The target was ribosome-binding factor A from an Anaerolineae bacterium.

Target sequence: MSTRRQLRVAELLQRELAQMVTFELRDPRLALVTITRARVSPDLRYANIYFTTLGDQTETAEAVEALTSATSFMRRELGKRTDLRYVPDLSFHLDEGLVESRRINELLDALVIDDDDDAALAEDDDQDSTVDEE

Starting binder sequence: SRKKTIKELEKATNILVKLIEKFKKAKDDKEELSIKMMETLTEVKGAFLQLGAPARGELVYNYAEEAINGEDDETLDLIAWHLESVVEKLNQ

Backbone model:
């Protein structure tokens, strides 16, 4: 299904975009985002770029907005760093496998919070992050 | 738990930031500092794994190792800034 060239371009995009997003863009909305994989169309003109996030649903929406806003910059940087004749159009997508893992972990944390005073089990986050004396 | 792991990441990050500052200023002893930094980065990678972010743990570890070996102070500063940003966001 995927050609060797599609796989090579996908690997290149994943590697370069992961470094840009994590270390170089320095956008606070992307602080919790990691690029995990890429899939490139057979004609090499389109790429689906997948990411995970340590953030919640609201922070994920902000991350998508930040990635979309930075697309022109990232494509320009890819053109400088690679020998691609055409830099694929980028679309960013949440990596659904890791989202399910995070959800399962949140459910497990809710079940064991009693040992650790993990707060707020509820959906999420820790209540002690709202108060701080340190 | 997630909360305990975030505290471990914060602790390791604070240690690493201090080690980076010493490494940038050191005229001698860079090898010993490099060893301590890599040990701390192993703790950072472990914390990211426990948070469900193994790809980030690997990315940070490898990028930092390259910067340490190349004595790339600018990249070390970027790594410190990134880890502090992650800790700040996770504690919100």
């Amino acid at each position: 299904m995927s050609t060797r060239r599609q796989l090579r371009v996908a690997e290149l995009l994943q590697r370069e975009l992961a470094q840009m997003v994590t270390f170089e863009l320095r956008d606070p909305r992307l602080a919790l985002v990691t690029i995990t994989r890429a899939r490139v169309s057979p004609d090499l003109r389109y790429a689906n770029i997948y990411f995970t996030t340590l953030g919640d649903q609201t922070e994920t929406a902000e991350a998508v907005e930040a990635l979309t806003s930075a697309t022109s910059f990232m494509r320009r940087e890819l053109g400088k760093r690679t020998d691609l004749r055409y830099v694929p159009d980028l679309s960013f997508h949440l990596d659904e496998g890791l989202v399910e893992s995070r959800r399962i972990n949140e459910l497990l944390d809710a079940l064991v919070i009693d040992d650790d005073d993990d707060a707020a089990l509820a959906e999420d986050d820790d209540q002690d992050s709202t108060v701080d004396e340190e | 738990s997630r909360k305990k792991t975030i505290k471990e990441l914060e602790k390791a990050t604070n240690i690493l930031v201090k080690l980076i500052e010493k490494f940038k200023k050191a005229k001698d002893d860079k090898e010993e500092l490099s060893i301590k930094m890599m040990e701390t980065l192993t703790e950072v990678k472990g914390a990211f794994l426990q948070l469900g972010a193994p790809a980030r743990g690997e990315l940070v570890y490898n990028y930092a190792e390259e910067a340490i070996n190349g004595e790339d102070d600018e990249t070390l500063d970027l790594i410190a800034w990134h880890l502090e940003s992650v800790v700040e966001k996770l504690n919100q």

All structures described here were computed models of target and binder, and all binding outcomes were predicted from them rather than measured.

## Mutant 1: L51->Y/A55->G

For the binder in complex with the target, L51->Y/A55->G was predicted to be an affinity-reducing change. Binder L51, in helix 2, had grazed target L54, while binder A55, in helix 3, had lightly touched target T34 and T36. The mutant could not be placed reliably on the target. Tyrosine adds bulk and glycine tends to loosen a helix, so either mutation could have been responsible. The starting design remained the running best.

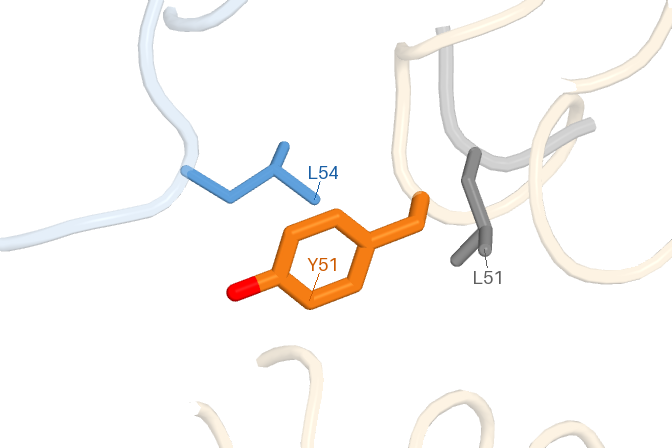
L51->Y is shown near target L54, with the old side chain in gray, the new one in orange and the target in blue. Only one of the repeated predictions is pictured each time, with dashes for its possible hydrogen bonds; only those that persist from model to model count as bonds in the text.

## Mutant 2: R56->F

With R56->F, predicted binding went down sharply. Binder R56, in helix 3, had hydrogen-bonded to the backbone of target A31, L32 and V33 and to target T34, while resting against L32 and T34. A phenylalanine side chain cannot make these bonds, which may explain why no dependable binding arrangement emerged.

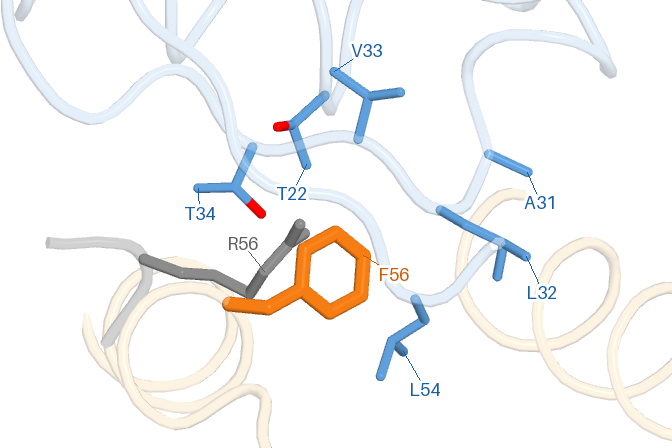
R56->F is shown with target T22, A31 to T34 and L54.

## Mutant 3: R56->Y/L78->I

Carrying R56->Y/L78->I, the binder was expected to attach much less firmly. The mutations removed the hydrogen-bonding arginine and reshaped binder L78, a helix 4 residue that had leaned on target R26. The mutant's placement was uncertain. The result resembled that for phenylalanine, suggesting that an aromatic ring suited position 56 poorly even with a hydroxyl, although L78->I may have contributed.

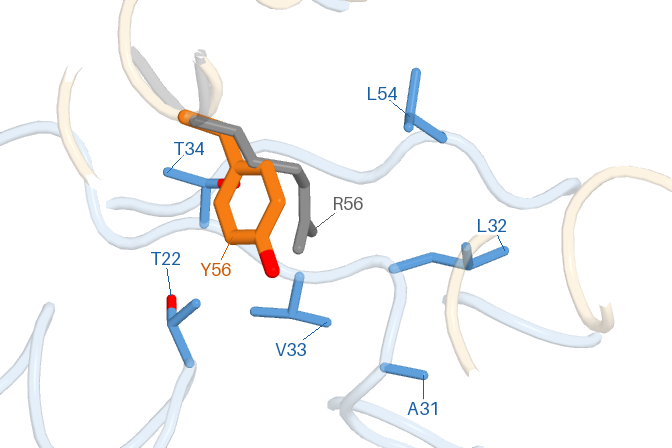
R56->Y is laid onto the earlier design's pose, beside target A31 to T34.

## Mutant 4: L78->M

The modelled affinity of L78->M seemed about the same as that of the running best. Where binder L78 had rested against target R26, methionine only brushed target F23 and R26. The binder also shifted, and its L90 lost contact with target L54. Close packing at position 78 appeared dispensable, but the mutation offered no gain and was not kept.

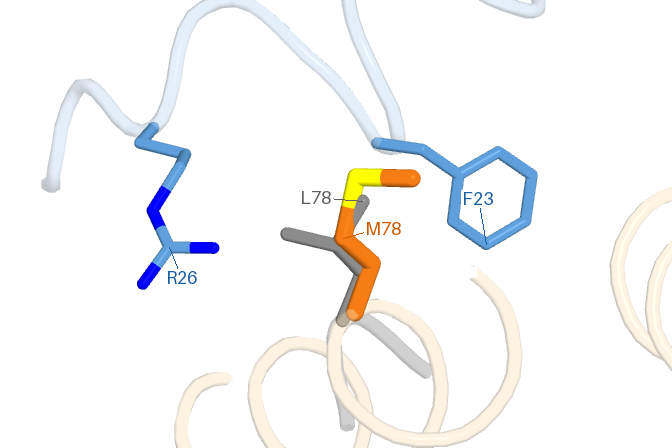
L78->M is shown beside target F23 and R26.

## Mutant 5: R56->I

Computed against the running best, R56->I was negative for binding. Isoleucine has no polar group to replace the arginine's bonds to target A31 through T34, and the model gave no trustworthy picture of new contacts. The loss was milder than with phenylalanine, but it suggested that ring bulk was not the only difficulty here.

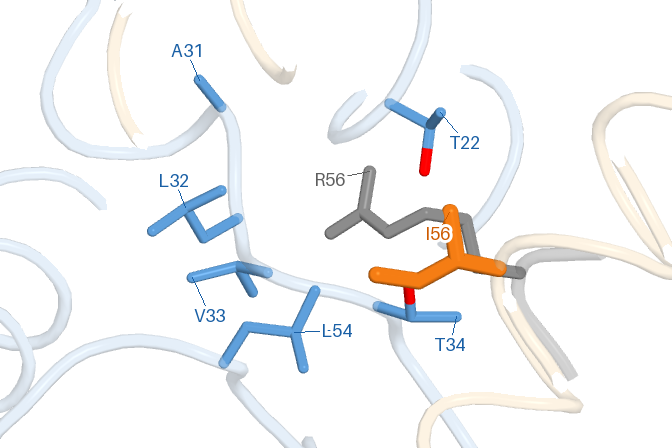
R56->I appears among target T22, A31 to T34 and L54.

## Mutant 6: L59->E

Once the binder acquired L59->E, the complex was predicted to be far less stable. Binder L59, in helix 3, had nestled against target A18, T22 and F23, a largely nonpolar patch on a helix. The mutant had no well-defined position on the target. Burying a carboxylate there would probably strip away its water without supplying a compensating charge.

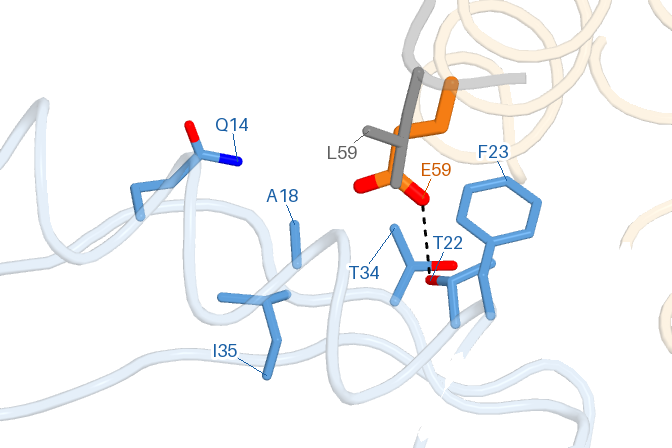
L59->E is shown with target residues including A18, T22 and F23.

## Mutant 7: R56->Q

In the modelled complex, R56->Q was a strongly affinity-enhancing change. Binder Q56 kept both the hydrogen bond and the packing with target T34 but gave up the arginine's bonds to the backbone of target A31, L32 and V33. The binder shifted, and its R2 lost a hydrogen bond to the backbone of target L54.

Those backbone bonds were therefore not essential, and the contacts alone did not explain the gain. One plausible reading was that a shorter, neutral side chain let the binder settle better while still offering the polar partner that hydrophobic replacements lacked. This mutant became the running best.

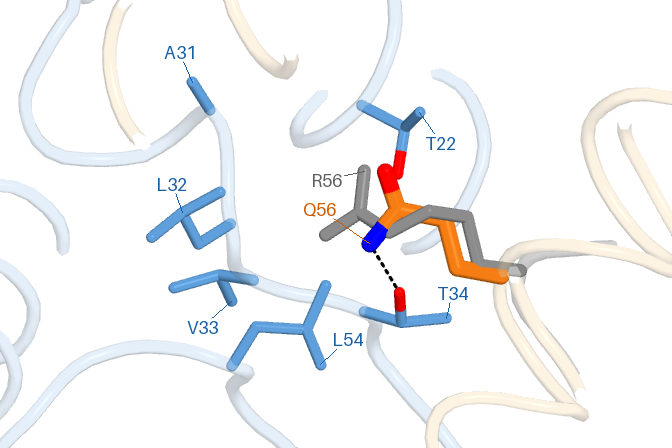
R56->Q is shown beside target T22, A31 to T34 and L54.

## Mutant 8: E88->K

On adding E88->K, predicted binding went up. Binder position 88, in helix 4, made no persistent contact with the target as either glutamate or lysine, so direct contacts offered no explanation. The target was acidic overall, and the charge reversal might have improved longer-range attraction. The mutation joined R56->Q in the running best.

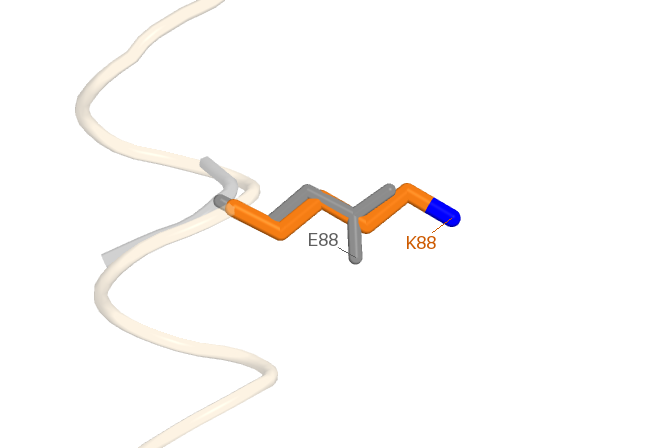
E88->K is shown with no target residue close enough to be drawn.

## Mutant 9: L59->V/W81->D

With L59->V/W81->D, the binder was predicted to hold the target less firmly. The smaller V59 still met target T22 and F23 but no longer reached A18. In binder helix 4, W81 had lain against target R26, and aspartate replaced that packing with a salt bridge. Exposed salt bridges often yield little because water competes for both charges, so this one may not have offset the lost packing. The two effects were not separated, and neither mutation was kept.

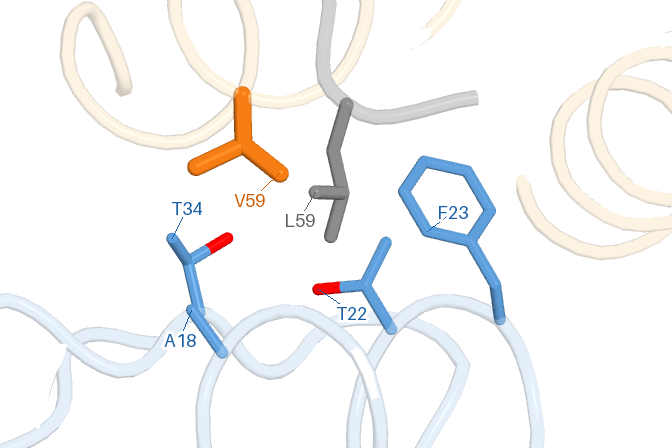
L59->V is shown with target A18, T22, F23 and T34.

## Mutant 10: I79->R

Compared with the running best, I79->R had a far lower computed affinity. Binder I79, in helix 4, had sat against target F23, and the mutant could not be positioned with any certainty. Binder L59, V60, Y63 and H82 had also gathered around that ring, so a long, charged side chain probably disturbed a mostly hydrophobic cluster.

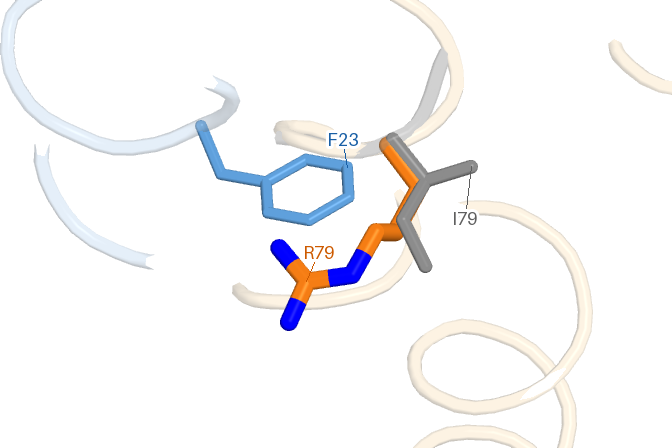
I79->R is laid onto the earlier design's pose, next to target F23.

## Mutant 11: D29->E

The computed outcome for D29->E was essentially flat for binding. This binder loop position had no lasting contact with the target before or after the mutation. Lengthening the side chain while preserving its charge presumably changed little that the target could sense, and D29 was retained.

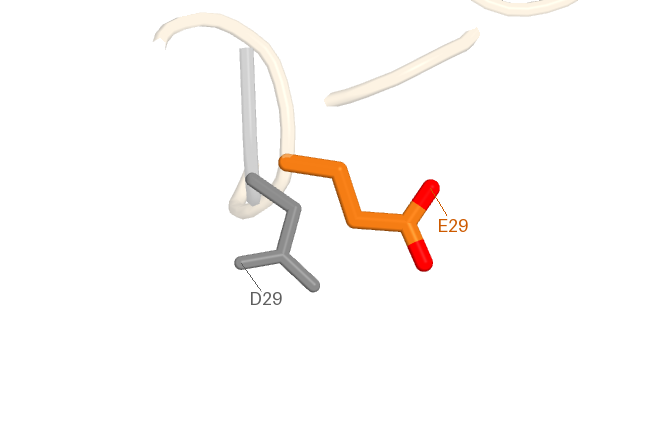
D29->E is shown with the old binder laid onto the new pose and no target residue near enough to draw.

## Mutant 12: Y63->R

With Y63->R in the binder, the complex was expected to be about as stable as before. In the running best, Y63 of helix 3 had hydrogen-bonded to target Q19 and lain against Q19 and F23. Arginine kept only the F23 contact, while binder Q56 traded its hydrogen bond to target T34 for one to the backbone of target A31. The arginine's hydrocarbon stem may have stood in for the ring, and the Q19 contacts seemed expendable. The running best did not change.

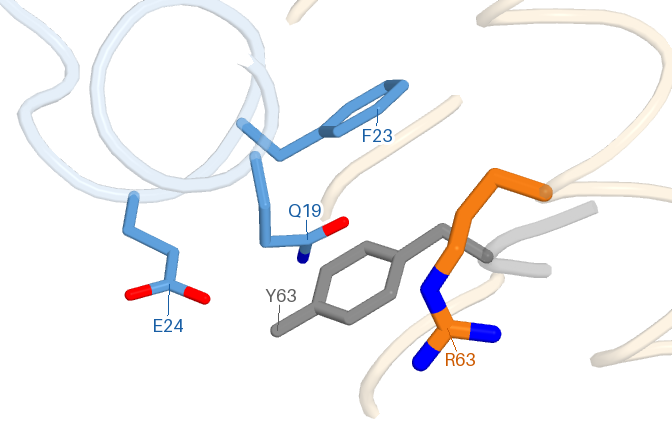
Y63->R is shown beside target Q19, F23 and E24.

## Mutant 13: L59->I/W81->L

L59->I/W81->L was modelled as a strongly affinity-reducing change. Binder I59 retained target F23 but lost A18 and T22, and binder L81 only skimmed target R26. Isoleucine is the size of leucine but branches closer to the backbone, so the lost contacts suggested that shape mattered at position 59. Removing the broad tryptophan ring could also have accounted for much of the decline.

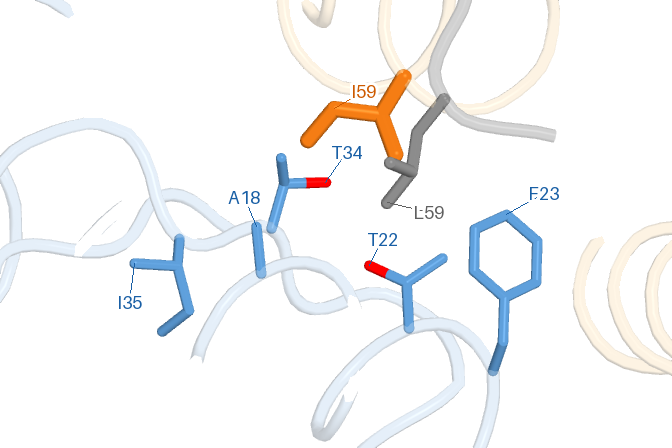
L59->I is shown with target A18, T22, F23, T34 and I35.

## Mutant 14: W81->Q

With W81->Q, predicted binding stayed roughly put. Binder Q81 formed a hydrogen bond to target R26 in place of the tryptophan's packing. An arginine offers both a flat face and hydrogen-bond donors, so the two ways of engaging it may have been of similar worth. The running best kept W81.

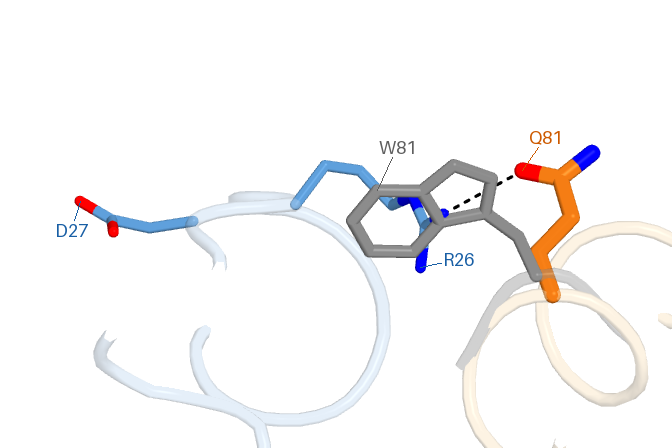
W81->Q is shown next to target R26 and D27.

## Mutant 15: Q56->I/L59->M

Bearing Q56->I/L59->M, the binder was expected to attach far less firmly. Binder I56 touched target T34 and L54 but could not keep the glutamine's hydrogen bond to T34. Binder M59 retained target A18 and T22 and reached T34, but lost F23. A polar bond and an aromatic contact thus disappeared together, and this mutant alone could not show which mattered more.

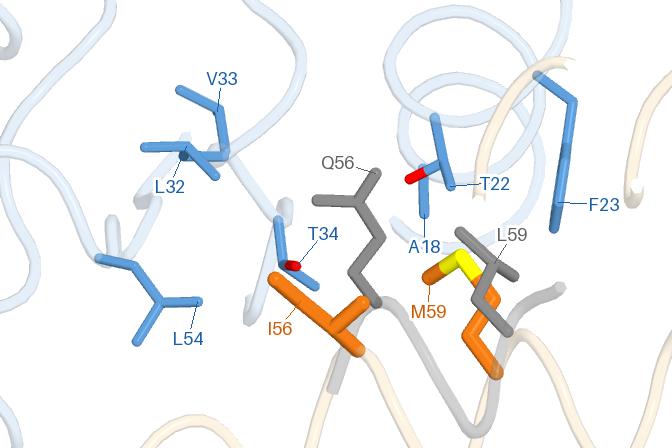
Q56->I/L59->M is shown with target residues including A18, T22, F23, T34 and L54.

## Mutant 16: Q56->I

On its own, Q56->I gave a predicted affinity far below that of the running best. Isoleucine still lay against target T34, but the hydrogen bond was gone, supporting the inference that binder position 56 needed a polar group. This mutation was sufficient for a large loss, so the preceding mutant said little about the cost of L59->M.

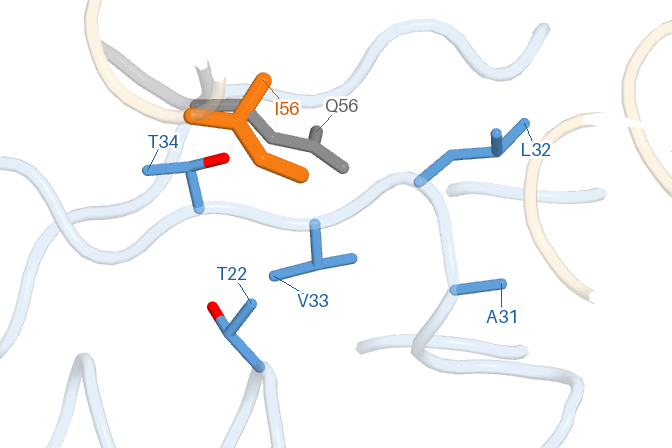
Q56->I is shown with target T22 and A31 to T34.

## Mutant 17: T75->A/I79->V

Computed against the running best, T75->A/I79->V was positive for binding. Binder position 75, in helix 4, had no consistent target contact in either form. Binder V79 touched target F23 more lightly than isoleucine had, and binder Y63 lost its hydrogen bond to target Q19. These contacts did not explain the improvement. Alanine might have steadied the helix, or valine might have eased crowding, but neither was tested alone. Both were carried into the running best.

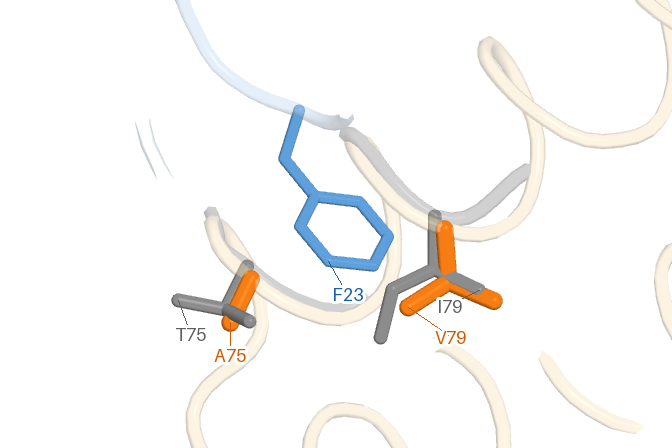
T75->A/I79->V is shown with target F23.

## Mutant 18: Q56->L/Y63->L

After the binder acquired Q56->L/Y63->L, the modelled complex was much less stable. Binder Q56 had hydrogen-bonded to target T34, and binder Y63 had rested on target Q19 and F23. No reliable arrangement was found for the mutant. The loss agreed with the other hydrophobic replacements at position 56, although a contribution from Y63->L could not be excluded.

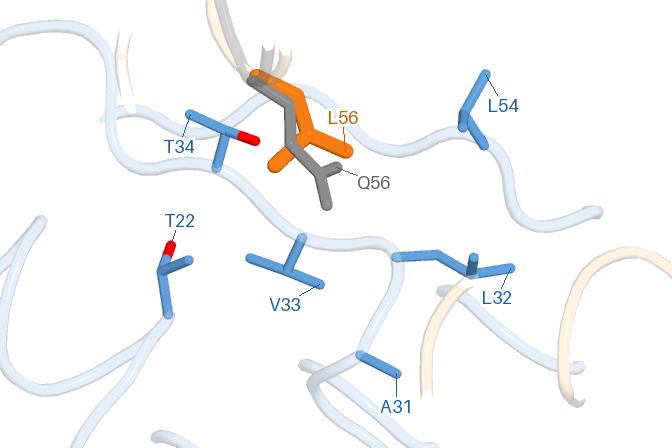
Q56->L is laid onto the earlier design's pose, near target T22, A31 to T34 and L54.

## The final design

The overall best design carried R56->Q/T75->A/I79->V/E88->K. It was predicted to bind far better than the starting design, and its interface was modelled with confidence.

Final binder sequence: SRKKTIKELEKATNILVKLIEKFKKAKDDKEELSIKMMETLTEVKGAFLQLGAPAQGELVYNYAEEAINGEDDEALDLVAWHLESVVKKLNQ

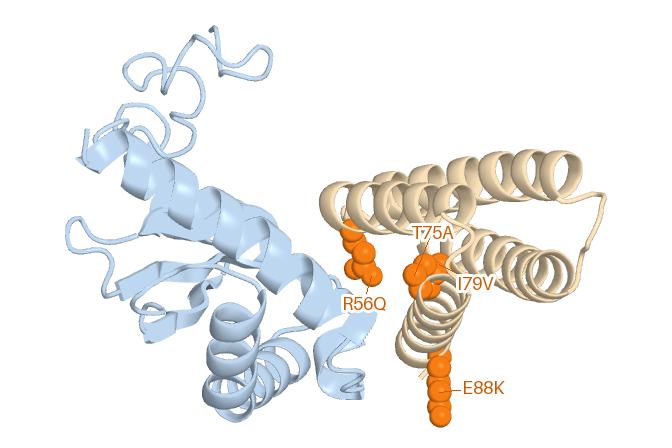
The final complex is shown with the target in pale blue, the binder in pale orange and the side chains that differ from the start as orange spheres.

## What the predictions favored

The predictions favored a largely hydrophobic cradle around target F23, formed in the final design by binder L59, V60, Y63, L78 and H82, with H82 also hydrogen-bonding to the backbone of target T22. Leucine was the best-supported choice at position 59, as the only residue seen to span target A18, T22 and F23, although its hydrophobic alternatives were tried only alongside other mutations. Around this center, binder F48, L51 and A53 covered target L54, and binder K89 and L90 met target L32, contacts that went largely untested.

The clearest preference was at binder position 56, where glutamine supplied a neutral, flexible hydrogen-bonding partner for target T34. Lysine at binder position 88 and the pairing of A75 with V79 were also favored, for reasons the contacts left open. The binder had more freedom at positions 63, 78 and 81, which accepted arginine, methionine and glutamine, respectively, with little predicted change.

The predictions argued against aromatic or aliphatic side chains at binder position 56, a negative charge at 59 and a positive charge at 79. They favored a binder that kept 59 and 79 nonpolar beside target F23 and offered target T34 a modestly sized polar side chain.